# Reading a minibinder's interface with an HxlR-type protein

The target is an HTH hxlR-type domain-containing protein from Bacteroidota, where HTH stands for helix-turn-helix. The site is mostly helical, with a few loop residues, and mixes charged side chains with tryptophans.

Target sequence: MKTKQQAIIEKICPLEFAVNTISGKWKIPIIWRINEGEKRPSEMLRGIVSVDRRVLNQQLKELEGDGILSKKSFNELPPRVEYTLTPLGEKLVEVLWKLNAWGELLMEEKANN

The starting minibinder, 83 residues long: SLREERRLITEDIERKKRLKPRVKRMRAEAIAKARRSGGGVAARMTQRAADKKEAVAQLDRRIARLRIARAEVRREMAAQGIQ

Modelled complex:
């Protein structure tokens, strides 16, 4: 549980706020698969190793609540839902491209040492 | 399993191959917008075009690594007599 000072520091540091918003095992993989064209939870569930439906749905709900994803529901039987990137999510993807480039450098450094 | 690993790698390659033309279109759109704009907008769109060129390069590098990983899986499957 966070102390009051830790909460204040996070509120005034945009970098820490951003990192906390997308932290954990699942959020970046989910965002990236949506960027690659997967829109349905069933597609993501089949492809993201070791995530179950309950955890996936909770992650998607959090990303929607944070304004990164938008949910669209279709009137079908059974109901179909799709997630897409919001404009804020699209800007986050631009940051993720740059983070990926840095990750490539980091991986290369680890392979050489 | 080795079959499942091969399948997952193949699907990952195909997703990146499908993303690549979308990123190329984003670059082309940024170039066009830069040419019809002035000042700060032109500068921002020029930078966006450079960023998209780099994103395509990142996709190419990732696909190349995935193809190597898949070739390794295929060799292991052959050694074990797995189709």
């Amino acid at each position: 549980m966070k102390t009051k000072q830790q909460a204040i520091i996070e509120k005034i540091c945009p970098l820490e706020f951003a990192v906390n918003t997308i932290s954990g095992k699942w959020k970046i993989p989910i965002i990236w698969r949506i960027n690659e064209g997967e829109k349905r939870p069933s597609e993501m569930l089949r492809g993201i190793v070791s995530v179950d439906r309950r955890v996936l749905n909770q992650q998607l709900k959090e990303l929607e609540g944070d304004g990164i994803l938008s949910k669209k529901s279709f009137n079908e039987l059974p109901p179909r839902v799709e997630y897409t990137l919001t404009p804020l999510g699209e800007k986050l993807v631009e940051v993720l491209w740059k983070l990926n480039a840095w990750g490539e450098l980091l991986m290369e450094e680890k392979a050489n040492n | 399993s080795l079959r499942e690993e091969r399948r997952l790698i193949t699907e990952d390659i195909e997703r990146k191959k499908r993303l690549k033309p979308r990123v190329k279109r984003m670059r082309a759109e940024a170039i066009a917008k830069a040419r019809r704009s002035g000042g700060g907008v032109a500068a921002r769109m020029t930078q966006r075009a450079a960023d998209k060129k780099e994103a395509v390069a990142q996709l190419d590098r990732r696909i190349a690594r995935l193809r190597i990983a898949r070739a390794e899986v295929r060799r292991e499957m052959a050694a074990q007599g797995i189709q």

Every structure and binding effect described here comes from computation, not from an experiment. Each mutant is made from, and compared with, the best design so far, which I call the template.

## Contacts from both helices

The first mutant is K16→R/Q58→Y. In binder helix 1, K16 forms a salt bridge with target E36. In helix 2, Q58 rests against target W97 and A101 and hydrogen-bonds to N100 and the W97 backbone. The prediction is that this pair greatly weakens binding. No reliable bound arrangement emerges. Tyrosine may be too bulky for the niche that glutamine fills, although the arginine could also contribute.

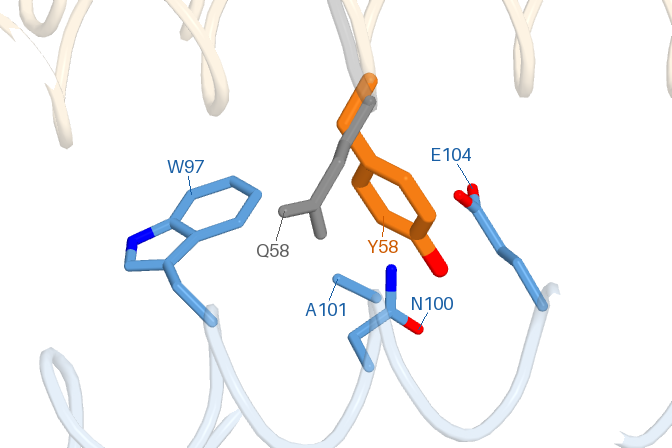
Q58→Y, laid onto the template's pose near target W97, N100, A101 and E104, with the old side chain gray, the new one orange and target residues blue. Only one of the repeated predictions is pictured each time, with dashes for its possible hydrogen bonds; some don't hold up in repeat predictions, and the text doesn't count them.

Next is R15→D/R61→H. Binder R15 lies against target E36 and E38 and forms salt bridges with them, despite the nearby positive charge of target R33. Binder R61 pairs with target E104. As modelled, these mutations weaken binding severely, and the binder's position becomes uncertain. Aspartate beside glutamates should be repulsive, and a mostly neutral histidine is a poor substitute for arginine's charge.

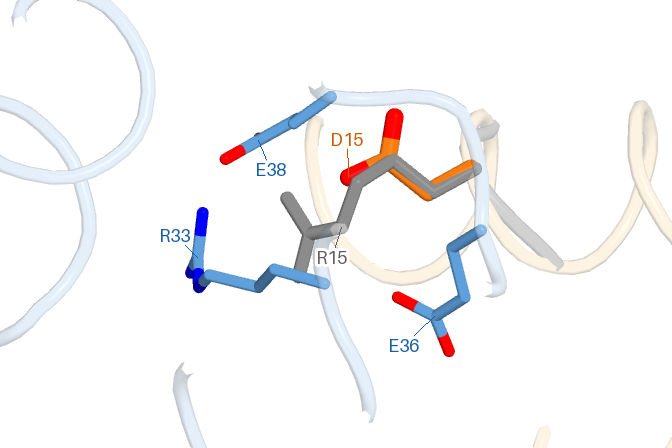
R15→D, overlaid on the template's pose beside target R33, E36 and E38.

G40→D/A55→Q changes helix 2, where G40 has no lasting contact with the target and A55 sits against target W97. For this variant, the predicted strength of binding grows, and it becomes the template. Q55 keeps the packing and adds hydrogen bonds to target E94 and W97, although binder R48 loses its salt bridge to E94. D40 finds no partner, so glutamine's longer, polar side chain is the likelier explanation, but neither mutation is tested alone.

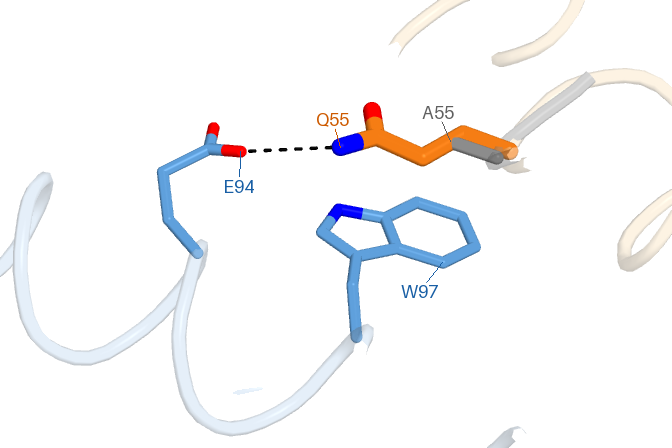
A55→Q with target E94 and W97.

## Helix 1 and its surroundings

R15→L/L19→P replaces the binder arginine that pairs with target E36 and E38, along with a leucine that leans on target W97. If you make these mutations, binding is expected to go down sharply. The complex has no dependable geometry to inspect. Leucine cannot form salt bridges, and proline tends to break helices because it lacks a backbone NH, so either could be responsible.

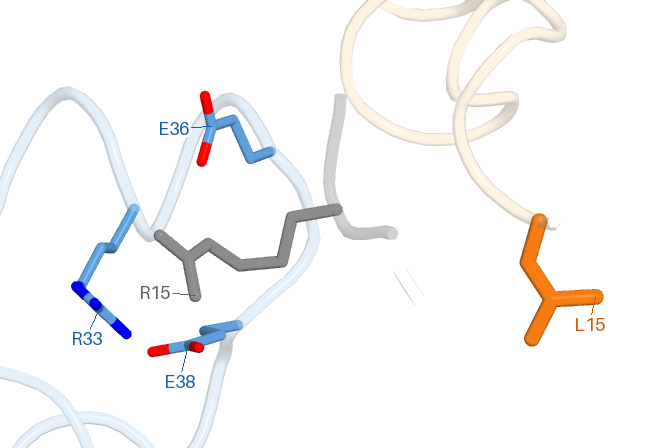
R15→L, placed on the template's pose with target R33, E36 and E38.

R36→S/D40→E alters a residue in each binder helix, neither in steady contact with the target. My reading of the prediction is that binding stays about the same, so the template is kept. The new side chains do not engage the target either, which probably explains the tolerance.

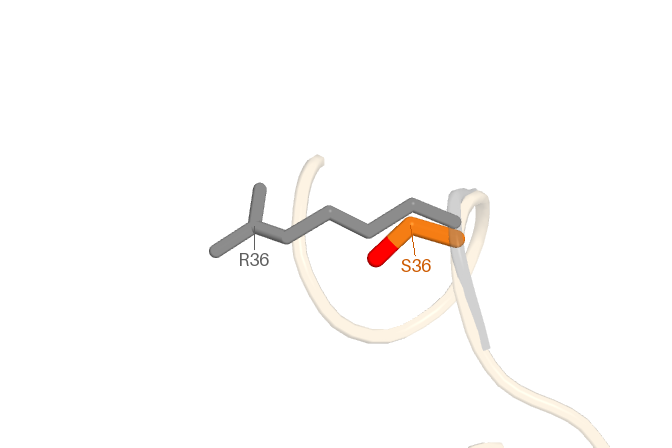
R36→S in the binder, with no target residue close enough to draw.

In R15→N/Q55→M, the outgoing residues are the arginine facing target E36 and E38 and the glutamine bonded to target E94 and W97. The computed result is much weaker binding, with no trustworthy placement of the binder. Asparagine is short and uncharged, while methionine lacks glutamine's amide, so polar contacts may be lost on both helices at once.

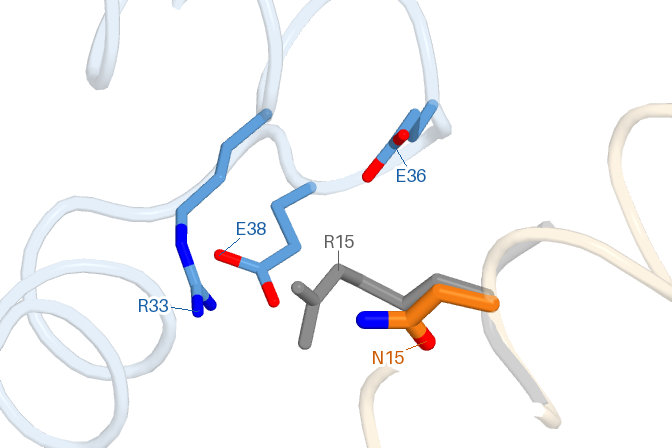
R15→N, superimposed on the template's pose near target R33, E36 and E38.

R15→L/R22→V takes two arginines from binder helix 1: the partner of target E36 and E38, and R22, which hydrogen-bonds to the backbone of target N35. For this variant, modelled binding shrinks dramatically, and the docking is again uncertain. Every mutant that replaces R15 fares this way, suggesting that its charge and reach matter. Each also carries a second mutation, however, so its role is never isolated.

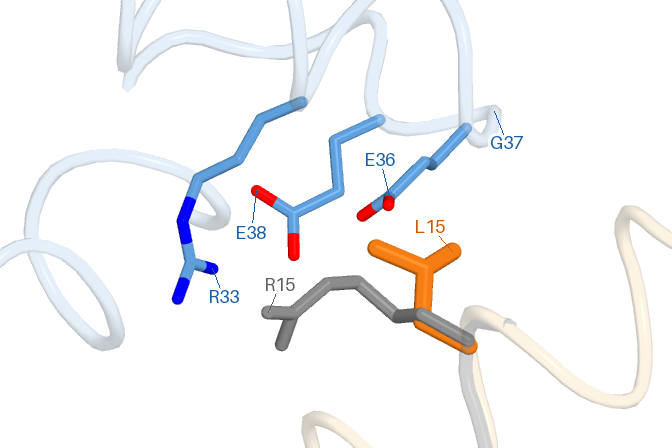
R15→L, laid onto the template's pose beside target R33, E36, G37 and E38.

E4→Q/R18→N neutralizes two helix 1 residues that have no regular partner on the target. If you make this pair, predicted binding stays roughly put. Neither amide picks up a contact, so these charges appear dispensable, at least when removed together.

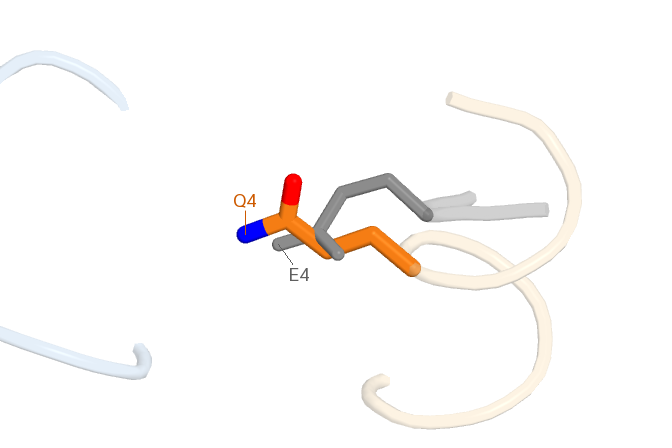
E4→Q, with no target residue within drawing distance.

## Around target E104, and beyond

D51→T/R61→G replaces helix 2 residues that form salt bridges with target K98 and E104, respectively. The prediction is that this weakens binding. T51 only grazes target E94, and G61 makes no sustained contact. Binder R62 takes up a bridge to E104, while Q55 loses its hydrogen bond to target W97. The substitute bridge apparently cannot cover the losses, and glycine may also loosen the helix.

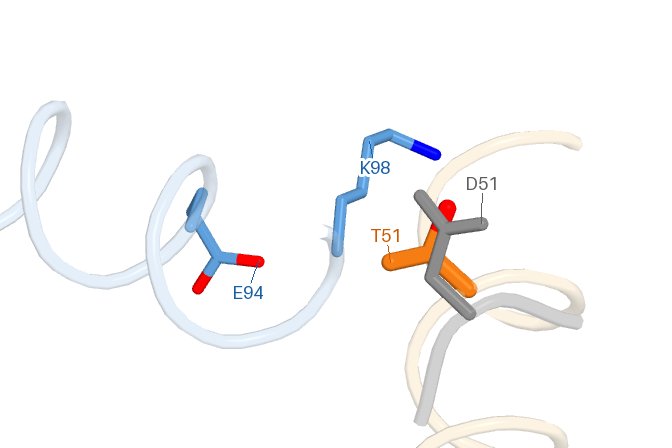
D51→T with target E94 and K98.

R22→K/R61→M changes the binder's links to the backbone of target N35 and to target E104. In the model, these mutations weaken binding. K22 no longer holds on to the target, M61 lies against E104 without a charge to offer, and binder R62 again supplies a salt bridge. Lysine's charge alone does not seem to reproduce arginine's backbone contact, though the cost could come from either position.

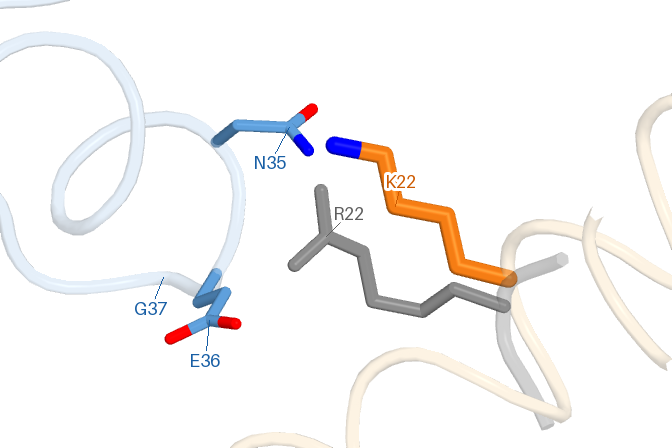
R22→K near target N35, E36 and G37.

L8→W/R61→H enlarges a helix 1 leucine that brushes target G47 and V49, and replaces the arginine paired with target E104. For this variant, the expected strength of binding shrinks. W8 settles against V49 and H61 against E104. Binder R62 bridges to E104 once more, and Q58 gains a hydrogen bond to the backbone of target A101. The added contacts do not explain the decline; the loss of R61's salt bridge, shared with the previous two mutants, plausibly does.

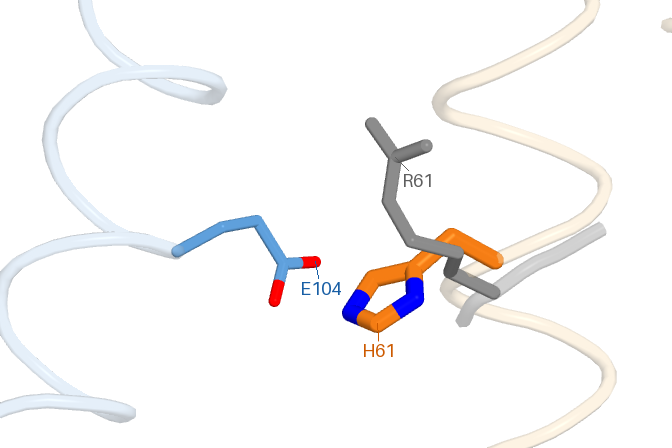
R61→H beside target E104.

E4→Q/R25→E removes one charge and reverses another in helix 1, at positions without persistent target contacts. If you make these mutations, computed binding holds about level. Q4 and E25 remain unengaged, suggesting that even a charge reversal can be tolerated outside the contact surface.

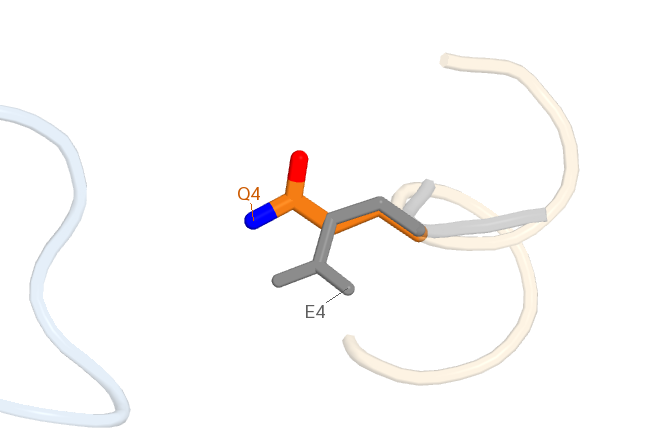
E4→Q, with no target residue near enough to show.

K33→E/R62→M changes one residue in each binder helix. In the template, where R61 is intact, neither touches the target consistently. This pair is predicted to strengthen binding, and it joins G40→D/A55→Q in the template. M62 lightly contacts target W32, W97 and N100, binder R65 gains a salt bridge to target E104, and binder E33 has no steady partner. A flexible, nonpolar methionine may suit the tryptophans and leave R65 freer to approach E104, but a contribution from E33 cannot be excluded.

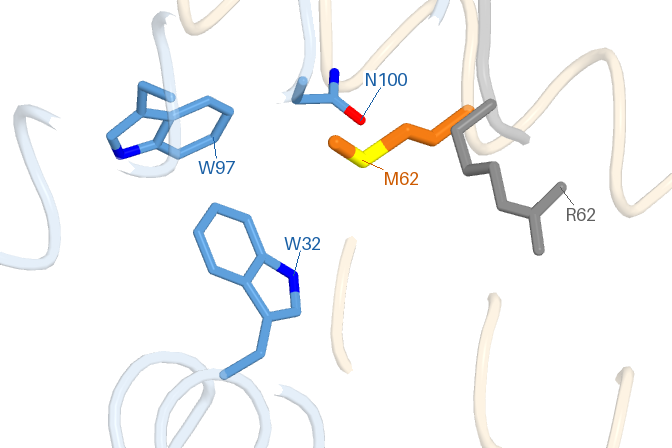
R62→M with target W32, W97 and N100.

## The edge near target R46

E11→D/T46→S trims binder E11, which just reaches target R46 from helix 1, and binder T46, which has no stable contact from helix 2. For this variant, the predicted strength of binding persists largely unchanged. Neither new residue engages the target, so the glancing contact with R46 probably contributes little.

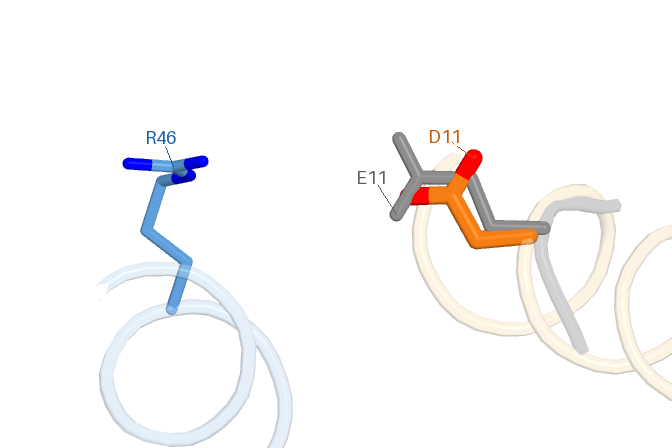
E11→D near target R46.

E11→R/I68→A reverses the charge beside target R46 and shrinks a helix 2 isoleucine that has no regular target contact. If you make this pair, modelled binding stays about where it was. R11 now sits near the like charge of R46, and A68 remains out of contact. Long, flexible side chains at the edge of an interface may be able to accommodate that repulsion.

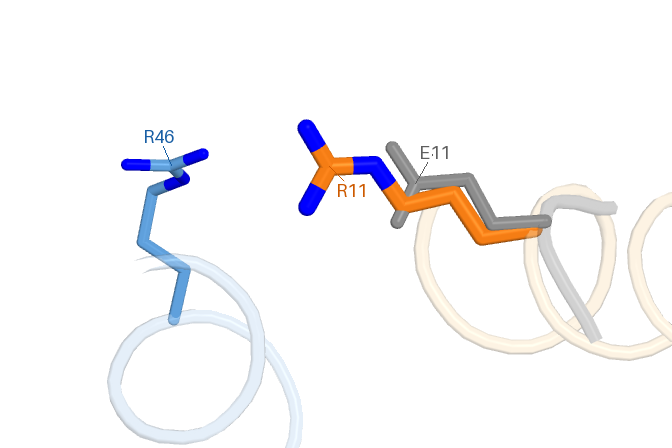
E11→R near target R46.

## Facing target E94, W97 and K98

D51→N/Q55→D changes the binder aspartate paired with target K98 and the glutamine that hydrogen-bonds to target E94 and W97. The prediction is that this greatly weakens binding. N51 has no lasting contact, and D55 still lies against W97 but makes neither hydrogen bond. In effect, a negative charge moves from beside a lysine to a position near a glutamate, which likely compounds the lost bonds.

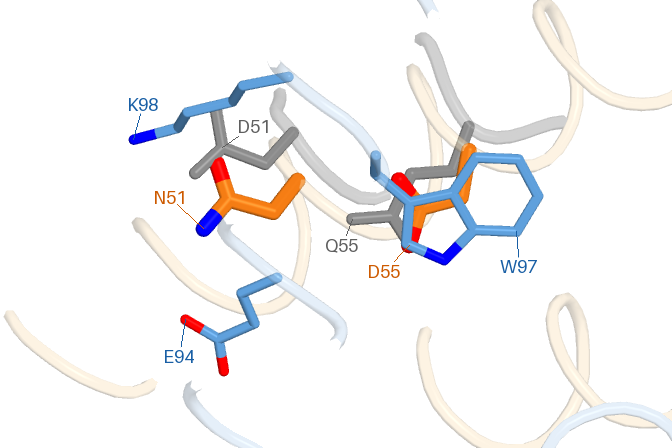
Q55→D and D51→N with target E94, W97 and K98.

## The whole interface

The best design in the series carries K33→E/G40→D/A55→Q/R62→M and is predicted to bind far better than the start.

Its sequence: SLREERRLITEDIERKKRLKPRVKRMRAEAIAEARRSGGDVAARMTQRAADKKEQVAQLDRMIARLRIARAEVRREMAAQGIQ

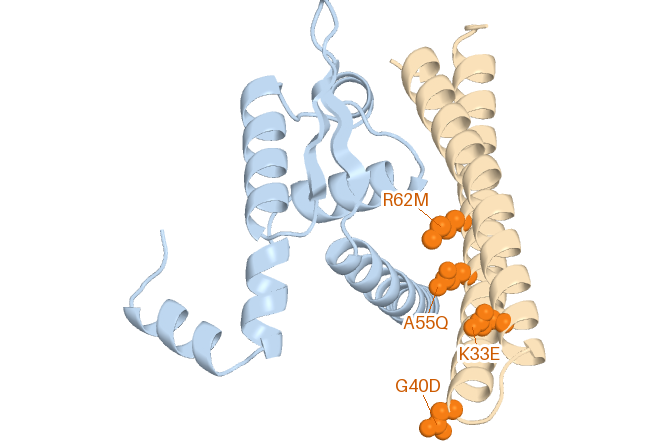
The final complex, with the target pale blue, the binder pale orange and side chains that differ from the start as orange spheres.

The predictions favor a binder that surrounds target W97 and matches the charges on either side. Around that tryptophan, binder L19 and L59 provide nonpolar packing, while Q55 and Q58 combine packing with hydrogen bonds. Methionine appears to suit neighboring position 62.

On helix 1, the favored side chains are long and positive: R15 and K16 at the target's E36 and E38 patch, and R22 for the backbone of target N35. On helix 2, R61 and R65 meet target E104, K52 meets target E94, and the acidic D51 meets target K98. Because the mutations come in pairs, these individual preferences are inferences, with the most consistent support for R15 and R61.

The predictions argue against removing those arginines, neutralizing position 51 while making 55 acidic, or introducing proline at 19 or a bulky aromatic at 58. Binder positions 4, 11, 18, 25, 36, 40, 46 and 68 tolerate substitutions with little computed effect, so they look like the safest places to vary the sequence.